# Fitting a nanobody to a probable Fe(2+)-trafficking protein

A protein surface that mixes greasy and charged side chains poses two demands at once. A binder has to cover the nonpolar patches closely, yet leave neighboring charges and backbone groups with either water or a hydrogen-bonding partner. The target here, a probable Fe(2+)-trafficking protein, presented such a mixture across its helices and loops.

Target sequence: MARMVYCIKLNQELEGLDKAPIPGEIGKRVYEQVSKQAWKMFEEHFKMVMNEYRLNLMDPRTDEIFKQQVQQFLFSGTAARPEGFVEPTS

Starting nanobody (VHH): QVQLQESGGGLVQPGGSLRLSCAASGDISSLKNWGWYRQSPGKQRELVATIMAYISDYHVYSVKGRFTISRENAKNAWYLQMNSLKPEDTGVYYCHALRLDYRQSWGQGTQVTVSS

Backbone model:
Amino acid sequence: MARMVYCIKLNQELEGLDKAPIPGEIGKRVYEQVSKQAWKMFEEHFKMVMNEYRLNLMDPRTDEIFKQQVQQFLFSGTAARPEGFVEPTS
Amino acid sequence: QVQLQESGGGLVQPGGSLRLSCAASGDISSLKNWGWYRQSPGKQRELVATIMAYISDYHVYSVKGRFTISRENAKNAWYLQMNSLKPEDTGVYYCHALRLDYRQSWGQGTQVTVSS
Repeated sequence: MARMVYCIKLNQELEGLDKAPIPGEIGKRVYEQVSKQAWKMFEEHFKMVMNEYRLNLMDPRTDEIFKQQVQQFLFSGTAARPEGFVEPTS
Repeated sequence: QVQLQESGGGLVQPGGSLRLSCAASGDISSLKNWGWYRQSPGKQRELVATIMAYISDYHVYSVKGRFTISRENAKNAWYLQMNSLKPEDTGVYYCHALRLDYRQSWGQGTQVTVSS
């Protein structure tokens, strides 16, 4: 029995995550608004970022980079909803 | 605070296998990373593999396909299965845990020696 969410990244109702993947408000937003499929896409993206930039996992800056990448990858259409090309929100 | 205890190191021939175990106790509910690092003679301690709360598993390039990290939530433990061992894998292996507040916990280290 899969929990369904309206996935803001893919703009459709899809199977959601079993739990919030990270703590705090951004994790709650991902749990409520991001599908398992979109999260898997983000995971692969972030693994490439870690490898390319050789991120130090013990450095708090890596957590900030992670949060920035979550926001950019999953919610990059800005806060406004419709995406035409890039950032058509105004 | 979190305490870590390693086991499973030893001497093995090239091509052999070892399984390292890390058992965690204490305030484990705040952990976000569960990892393994190693330090070879004359080199700096380096990441081998890690599981992150928000990313399933990650392995560094040098061990991909040969090592597998796994975590057993019910036992508060994680493991490093090391297959196809090579002499360059020789070193002291440390389990590592990272908390949400970036406090670190390290095991005492277990020696892995790969030689014929």

All structures and binding effects described here were computed, not measured. Residues are numbered sequentially along each chain, not by an antibody scheme. Each step made one mutation in the baseline, the best design so far. The starting nanobody could not be placed reliably on the target, so there were no trustworthy contacts at the outset.

## The CDR1 and CDR2 loops

Step 1 made N33D in CDR1, and the mutant was predicted to match the baseline as a binder. Aspartate has nearly the shape of asparagine but carries a negative charge. Neither design settled into a dependable position, so the charge had no identifiable partner, and the mutation was not kept.

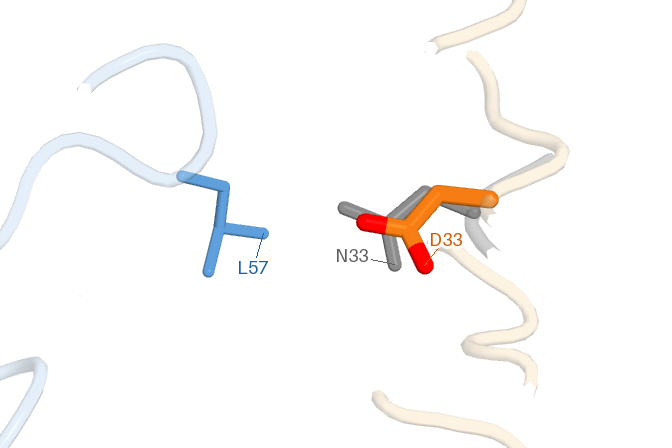
N33D near target L57, with the old side chain in gray, the new one in orange and target residues in blue, as in all the close-ups. Throughout, dashed lines are the polar contacts of just the one model drawn; the text counts only contacts that most of the models share.

Step 2 tested D57K in CDR2, with predicted target binding preserved. Reversing a charge should matter if it sits in a firm salt bridge. With the binding geometry still unresolved, there was no evidence of such a pairing, and D57 stayed.

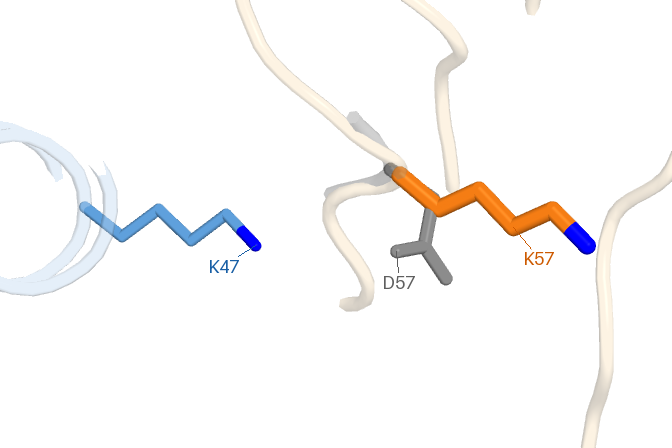
Binder mutation D57K, shown with target K47.

In silico, I55W in CDR2 lowered affinity for the target at step 3. A compact, branched side chain had become a broad, rigid indole. The larger ring may have been harder to accommodate, though neither model was certain enough to show a clash. I55 was retained.

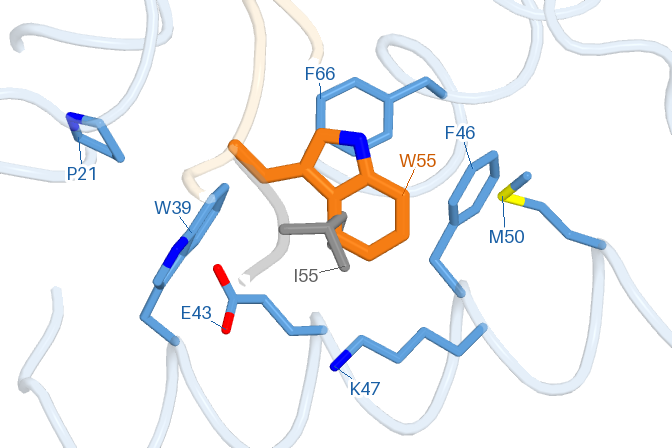
Binder mutation I55W, shown with target P21, W39, E43, F46, K47, M50 and F66.

With S56K in CDR2 at step 4, the baseline was again matched in predicted binding. Lysine added length and a positive charge, but the nanobody still found no convincing orientation, and serine remained.

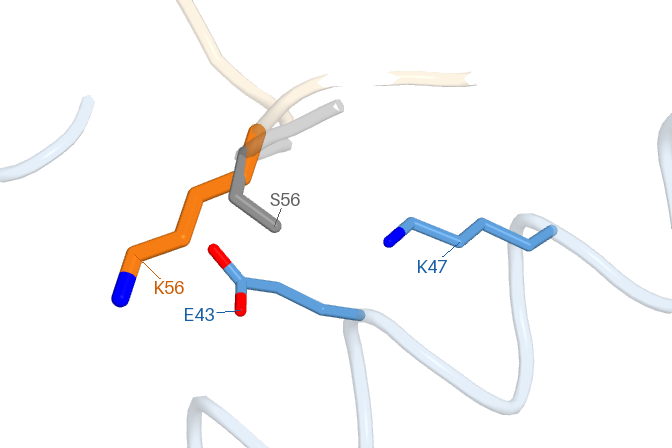
Binder mutation S56K, shown with target E43 and K47.

Step 5 introduced A53F in the same loop, and modelled binding was essentially unchanged. A phenyl ring offers far more nonpolar surface than a methyl group, but that helps only when it meets a complementary surface. No reliable interface emerged, and the mutation was dropped.

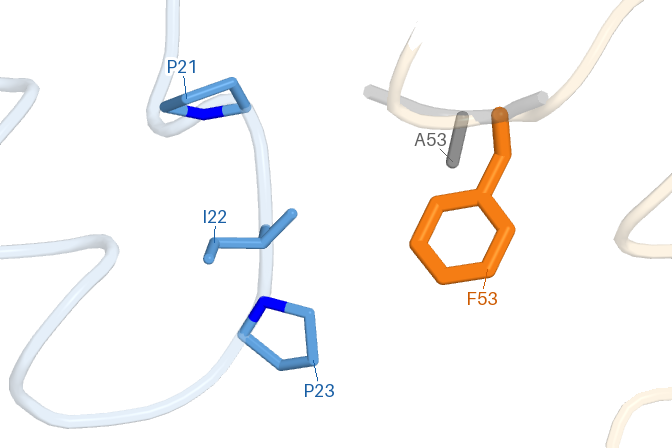
Binder mutation A53F, shown with target P21, I22 and P23.

## The CDR3 loop

At step 6, Y102N did not appreciably alter computed affinity. A large aromatic residue gave way to a small polar one, with the complex poorly defined in both cases. Y102 stayed, although a tie between uncertain models said little about its value.

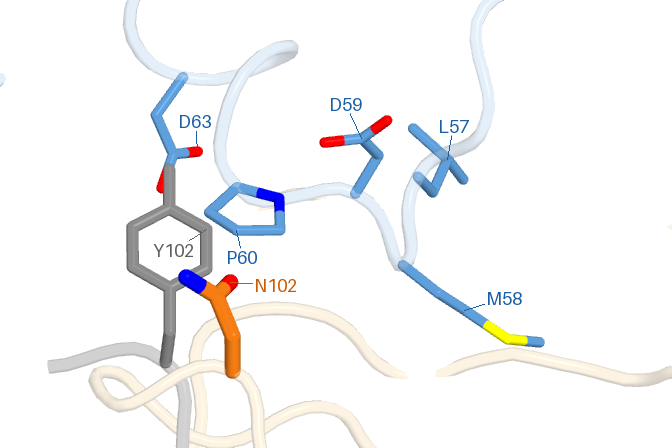
Binder mutation Y102N, shown with target L57, M58, D59, P60 and D63.

Step 7 made L100D, which was expected to bind about as well as the baseline. Burying a carboxylate in place of leucine is usually costly, so this position may have been exposed to water. The models were too unsettled to confirm that, and L100 was kept.

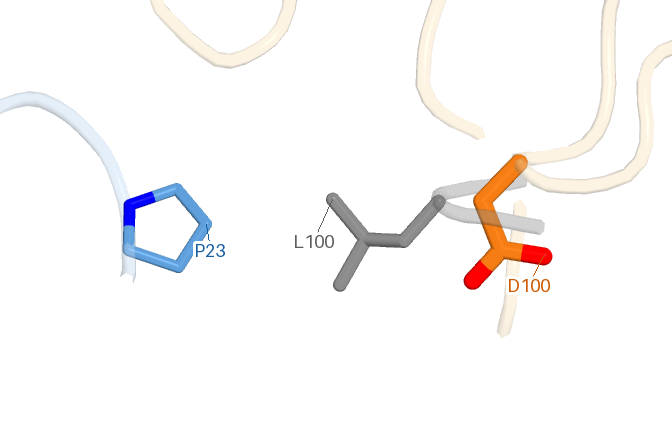
Binder mutation L100D, shown with target P23.

The L98Y mutant of step 8 had diminished predicted binding. Tyrosine is longer and flatter than leucine and ends in a hydroxyl, which might have disturbed the loop or its approach to the target. No dependable contacts were available to explain the loss, and leucine stayed.

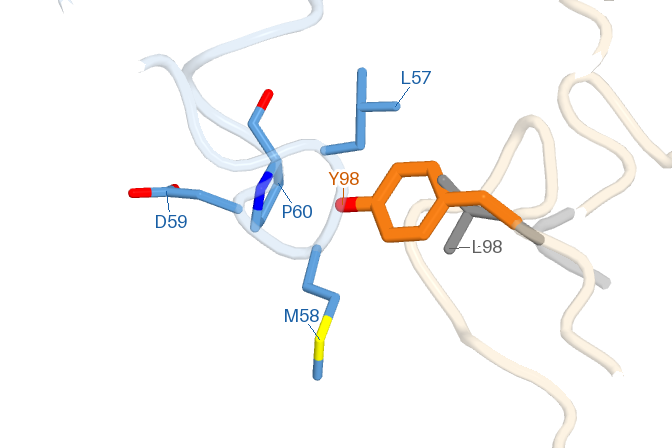
Binder mutation L98Y, shown with target L57, M58, D59 and P60.

## Side chains and backbone in CDR2 and CDR1

In silico, Y58R in CDR2 reduced affinity at step 9. Arginine kept a long reach but exchanged the aromatic ring for a flexible, positively charged side chain. Neither design had a trustworthy placement, so the result only suggested that the ring was useful. The mutation was discarded.

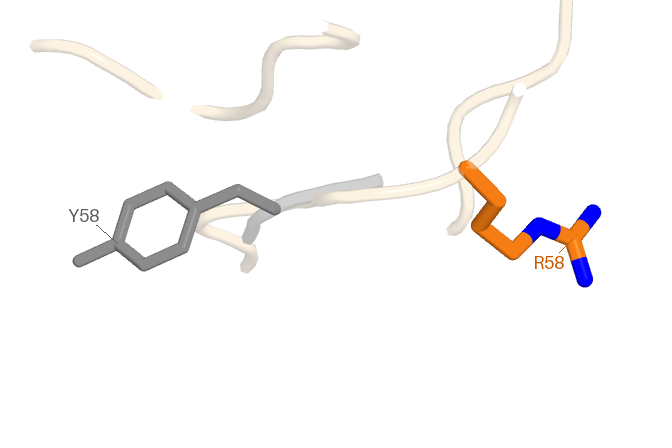
Binder mutation Y58R, with the old binder laid onto the new pose and no target residue close enough to be drawn.

Step 10 returned to CDR1 with N33F, which equalled the baseline in the prediction. Like the charge tried in step 1, the aromatic ring left the binding geometry undefined, and N33 remained.

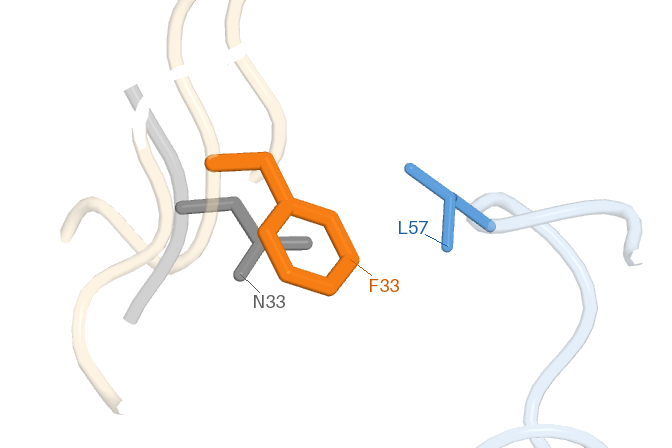
Binder mutation N33F, shown with target L57.

Step 11 tested S56F in CDR2, and computed binding weakened. Since lysine had been tolerated here, size alone was an unlikely cause. A rigid ring may have been harder to tuck away than a flexible chain, but no reliable contacts supported that idea. The baseline was unchanged.

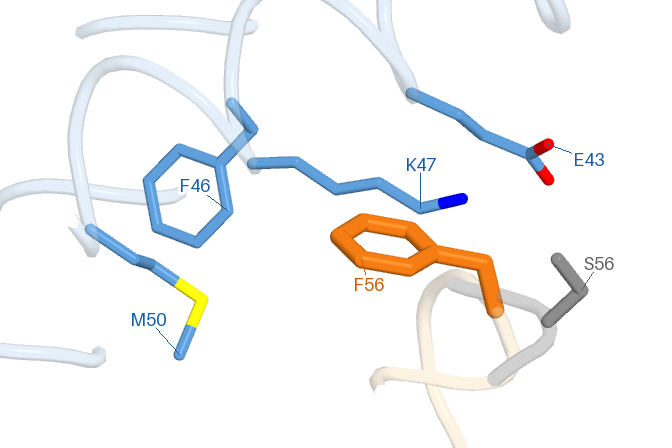
Binder mutation S56F, shown with target E43, F46, K47 and M50.

At step 12, Y54W in CDR2 left modelled affinity about where it was. The mutant did take up a defined position, with the indole lying against target I22, P23, D63 and F66. That mostly nonpolar patch was a plausible home for a ring, but the contacts brought no clear advantage, and tryptophan was not carried forward.

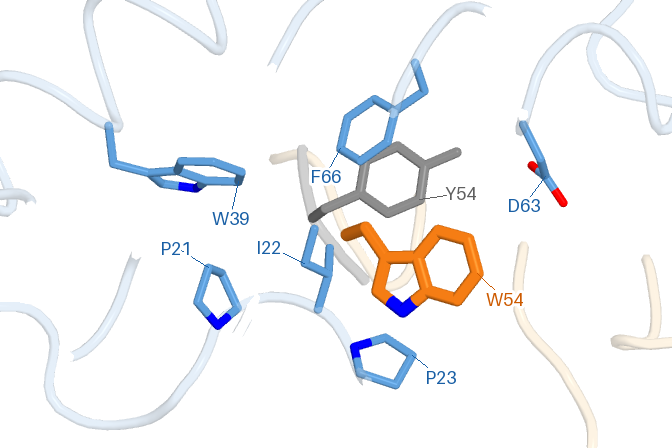
Binder mutation Y54W, shown with target P21, I22, P23, W39, D63 and F66.

With S56G at step 13, the baseline was outperformed in predicted binding. The nanobody now had a defined placement, yet G56 itself made no consistent contact with the target. Glycine can adopt backbone angles that are unfavorable for serine, lysine and phenylalanine, so it may have let CDR2 bend into a shape that presented its neighbors better. The S56G design became the baseline.

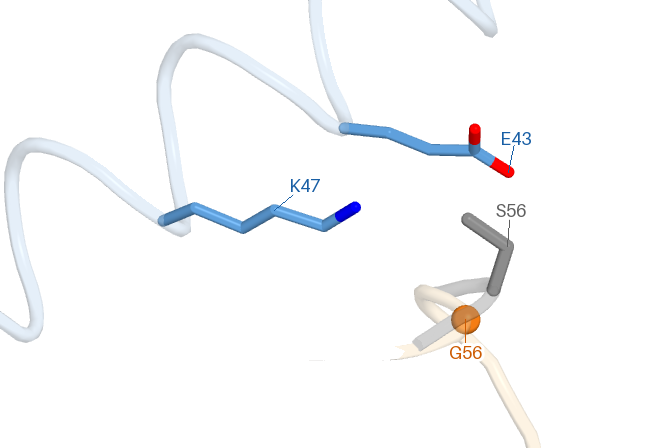
Binder mutation S56G, shown with target E43 and K47.

Step 14 made Y54A, and predicted target binding was enhanced. The tyrosine had rested on target I22 and P23. Alanine gave up those contacts, and its backbone formed a hydrogen bond to target W39. Next door, binder I55 exchanged its packing against target K47 for a backbone hydrogen bond to that residue.

Removing the ring apparently let the loop reseat against the helix. This reading also fitted step 12, where a larger ring had touched the target without improving the prediction. Y54A joined S56G in the baseline.

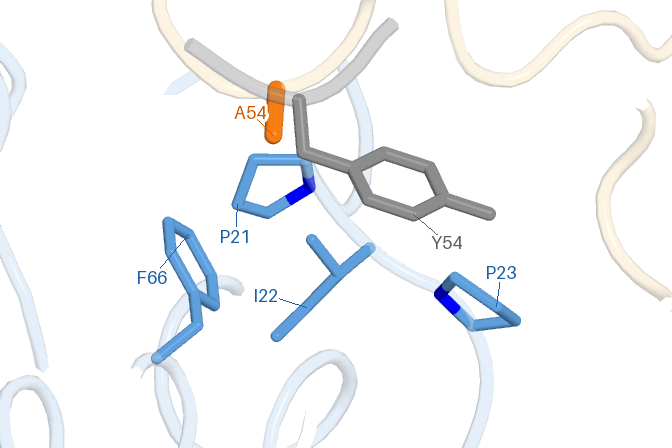
Binder mutation Y54A, shown with target P21, I22, P23 and F66.

In silico, Y58I sharply lowered affinity at step 15. Binder Y58 had lain against target K47 and M50, where a flat ring could cover the hydrocarbon stem of the lysine and the methionine side chain. With isoleucine, the nanobody lost its defined placement altogether. Arginine had also fared worse here, so neither greasiness nor length seemed to substitute for tyrosine's shape and chemistry. Y58 was retained.

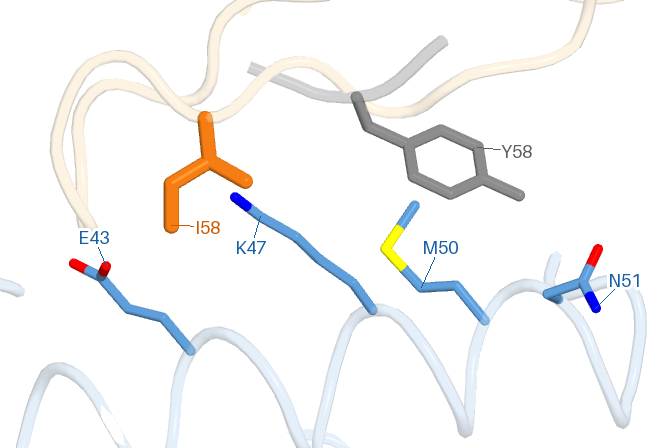
Binder mutation Y58I, laid onto the earlier design's pose and shown with target E43, K47, M50 and N51.

## Around the target's L57 and D63

After Y102I in CDR3 at step 16, the baseline remained the better predicted binder. Tyrosine had stretched across target M58, D59, P60 and D63, whereas isoleucine reached only D63. Binder H96 also lost its contact with target M58, while binder Q104 gained a hydrogen bond to the backbone of that methionine. A short side chain branched close to the backbone may have fitted this arrangement poorly, and the new bond apparently did not compensate. The mutation was rejected.

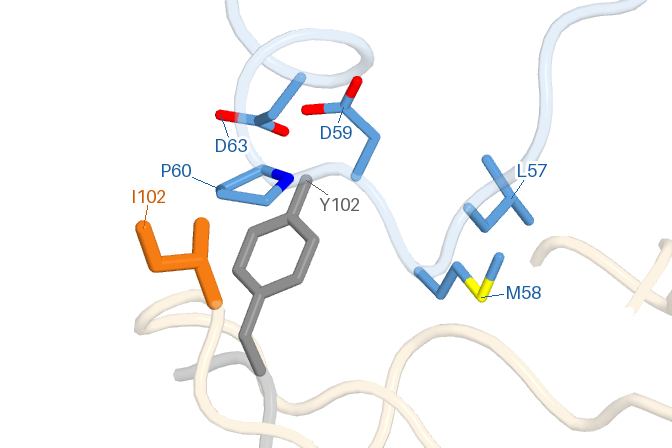
Binder mutation Y102I, shown with target L57, M58, D59, P60 and D63.

Step 17 retried N33D in CDR1, now alongside S56G and Y54A, and modelled binding improved. Asparagine had only grazed target L57, while aspartate sat against it. Elsewhere, binder Y37 gained a hydrogen bond to the backbone of target L57, binder L47 met target N56, and binder Y58 gained a hydrogen bond to the backbone of target N51. In exchange, the salt bridge from binder K32 to target D63 disappeared, as did the contacts of binder H96 and Y102 with target M58.

A carboxylate has no special attraction to leucine, so the benefit probably came from this wider shift, which drew in framework residues. The mutation had been neutral in step 1, suggesting that its value depended on the remodelled CDR2. N33D entered the baseline.

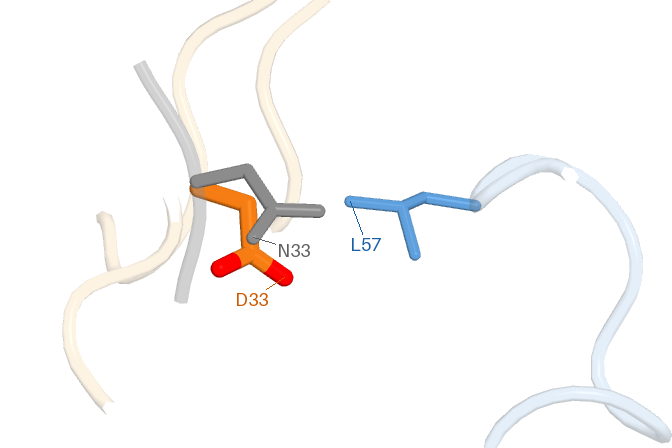
Binder mutation N33D in the later baseline, shown with target L57.

In silico, Y102M in CDR3 raised affinity at step 18. By then the tyrosine touched only target D63, through packing and a hydrogen bond. Methionine kept the packing and gave up the bond, so the contacts alone did not explain the gain. Its flexible, unbranched chain may have suited the shifted interface better than a ring. Isoleucine and asparagine had been tried in earlier baselines and were not directly comparable. Y102M was kept.

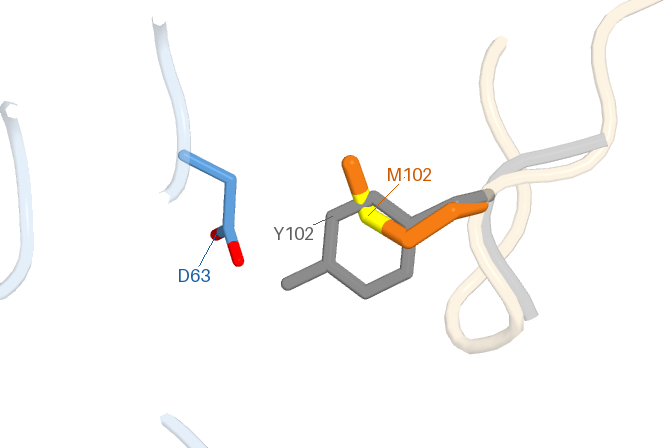
Binder mutation Y102M, shown with target D63.

## The assembled interface

The best design overall combined N33D, Y54A, S56G and Y102M. It was predicted to bind far better than the starting nanobody, with a confidently modelled interface.

Final sequence: QVQLQESGGGLVQPGGSLRLSCAASGDISSLKDWGWYRQSPGKQRELVATIMAAIGDYHVYSVKGRFTISRENAKNAWYLQMNSLKPEDTGVYYCHALRLDMRQSWGQGTQVTVSS

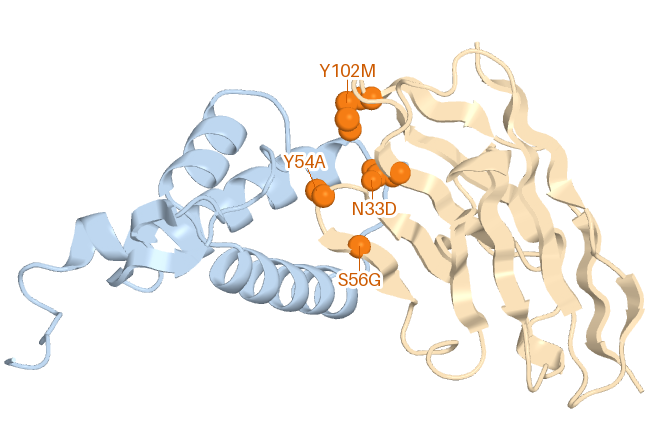
The whole final complex, with the target in pale blue, the binder in pale orange and the side chains that differ from the start as orange spheres.

On the target's helical face, the predictions favored a CDR2 that combined nonpolar packing with backbone hydrogen bonds. Binder I55 lay among target W39, F42, E43, F46 and F66, where a medium-sized aliphatic side chain appeared to fit. Binder Y58 covered target K47, M50 and N51 and hydrogen-bonded to the N51 backbone, a job suited to a ring with a polar tip. Alanine at binder position 54 and glycine at 56 seemed to let the loop seat, with the backbone of A54 bonding to target W39 and those of I55 and D57 to target K47.

The target's loop from N56 to M58 offered both nonpolar side chains and accessible backbone. Binder D33, T50 and M52 gathered around target L57, with M52 also reaching target M50. In the framework, L47 met target N56, W106 met target M58, and Y37 touched both while hydrogen-bonding to the backbone of target L57 and M58. Binder Q104 added packing and another bond to the backbone of target M58. Of these binder positions only 33 was varied, so the case for the others rested on the model alone.

Overall, the predictions favored keeping I55 and Y58, using a small residue at 54 and glycine at 56, and, in that setting, placing aspartate at 33 and a flexible methionine at 102 beside target D63. They argued against tryptophan at 55, phenylalanine at 56, tyrosine at 98, isoleucine at 102 and, most strongly, exchanging Y58 for isoleucine, with arginine also disfavored there. None of the mutations to a larger aromatic side chain improved predicted binding, and this surface appeared to reward a close-fitting loop more than added bulk.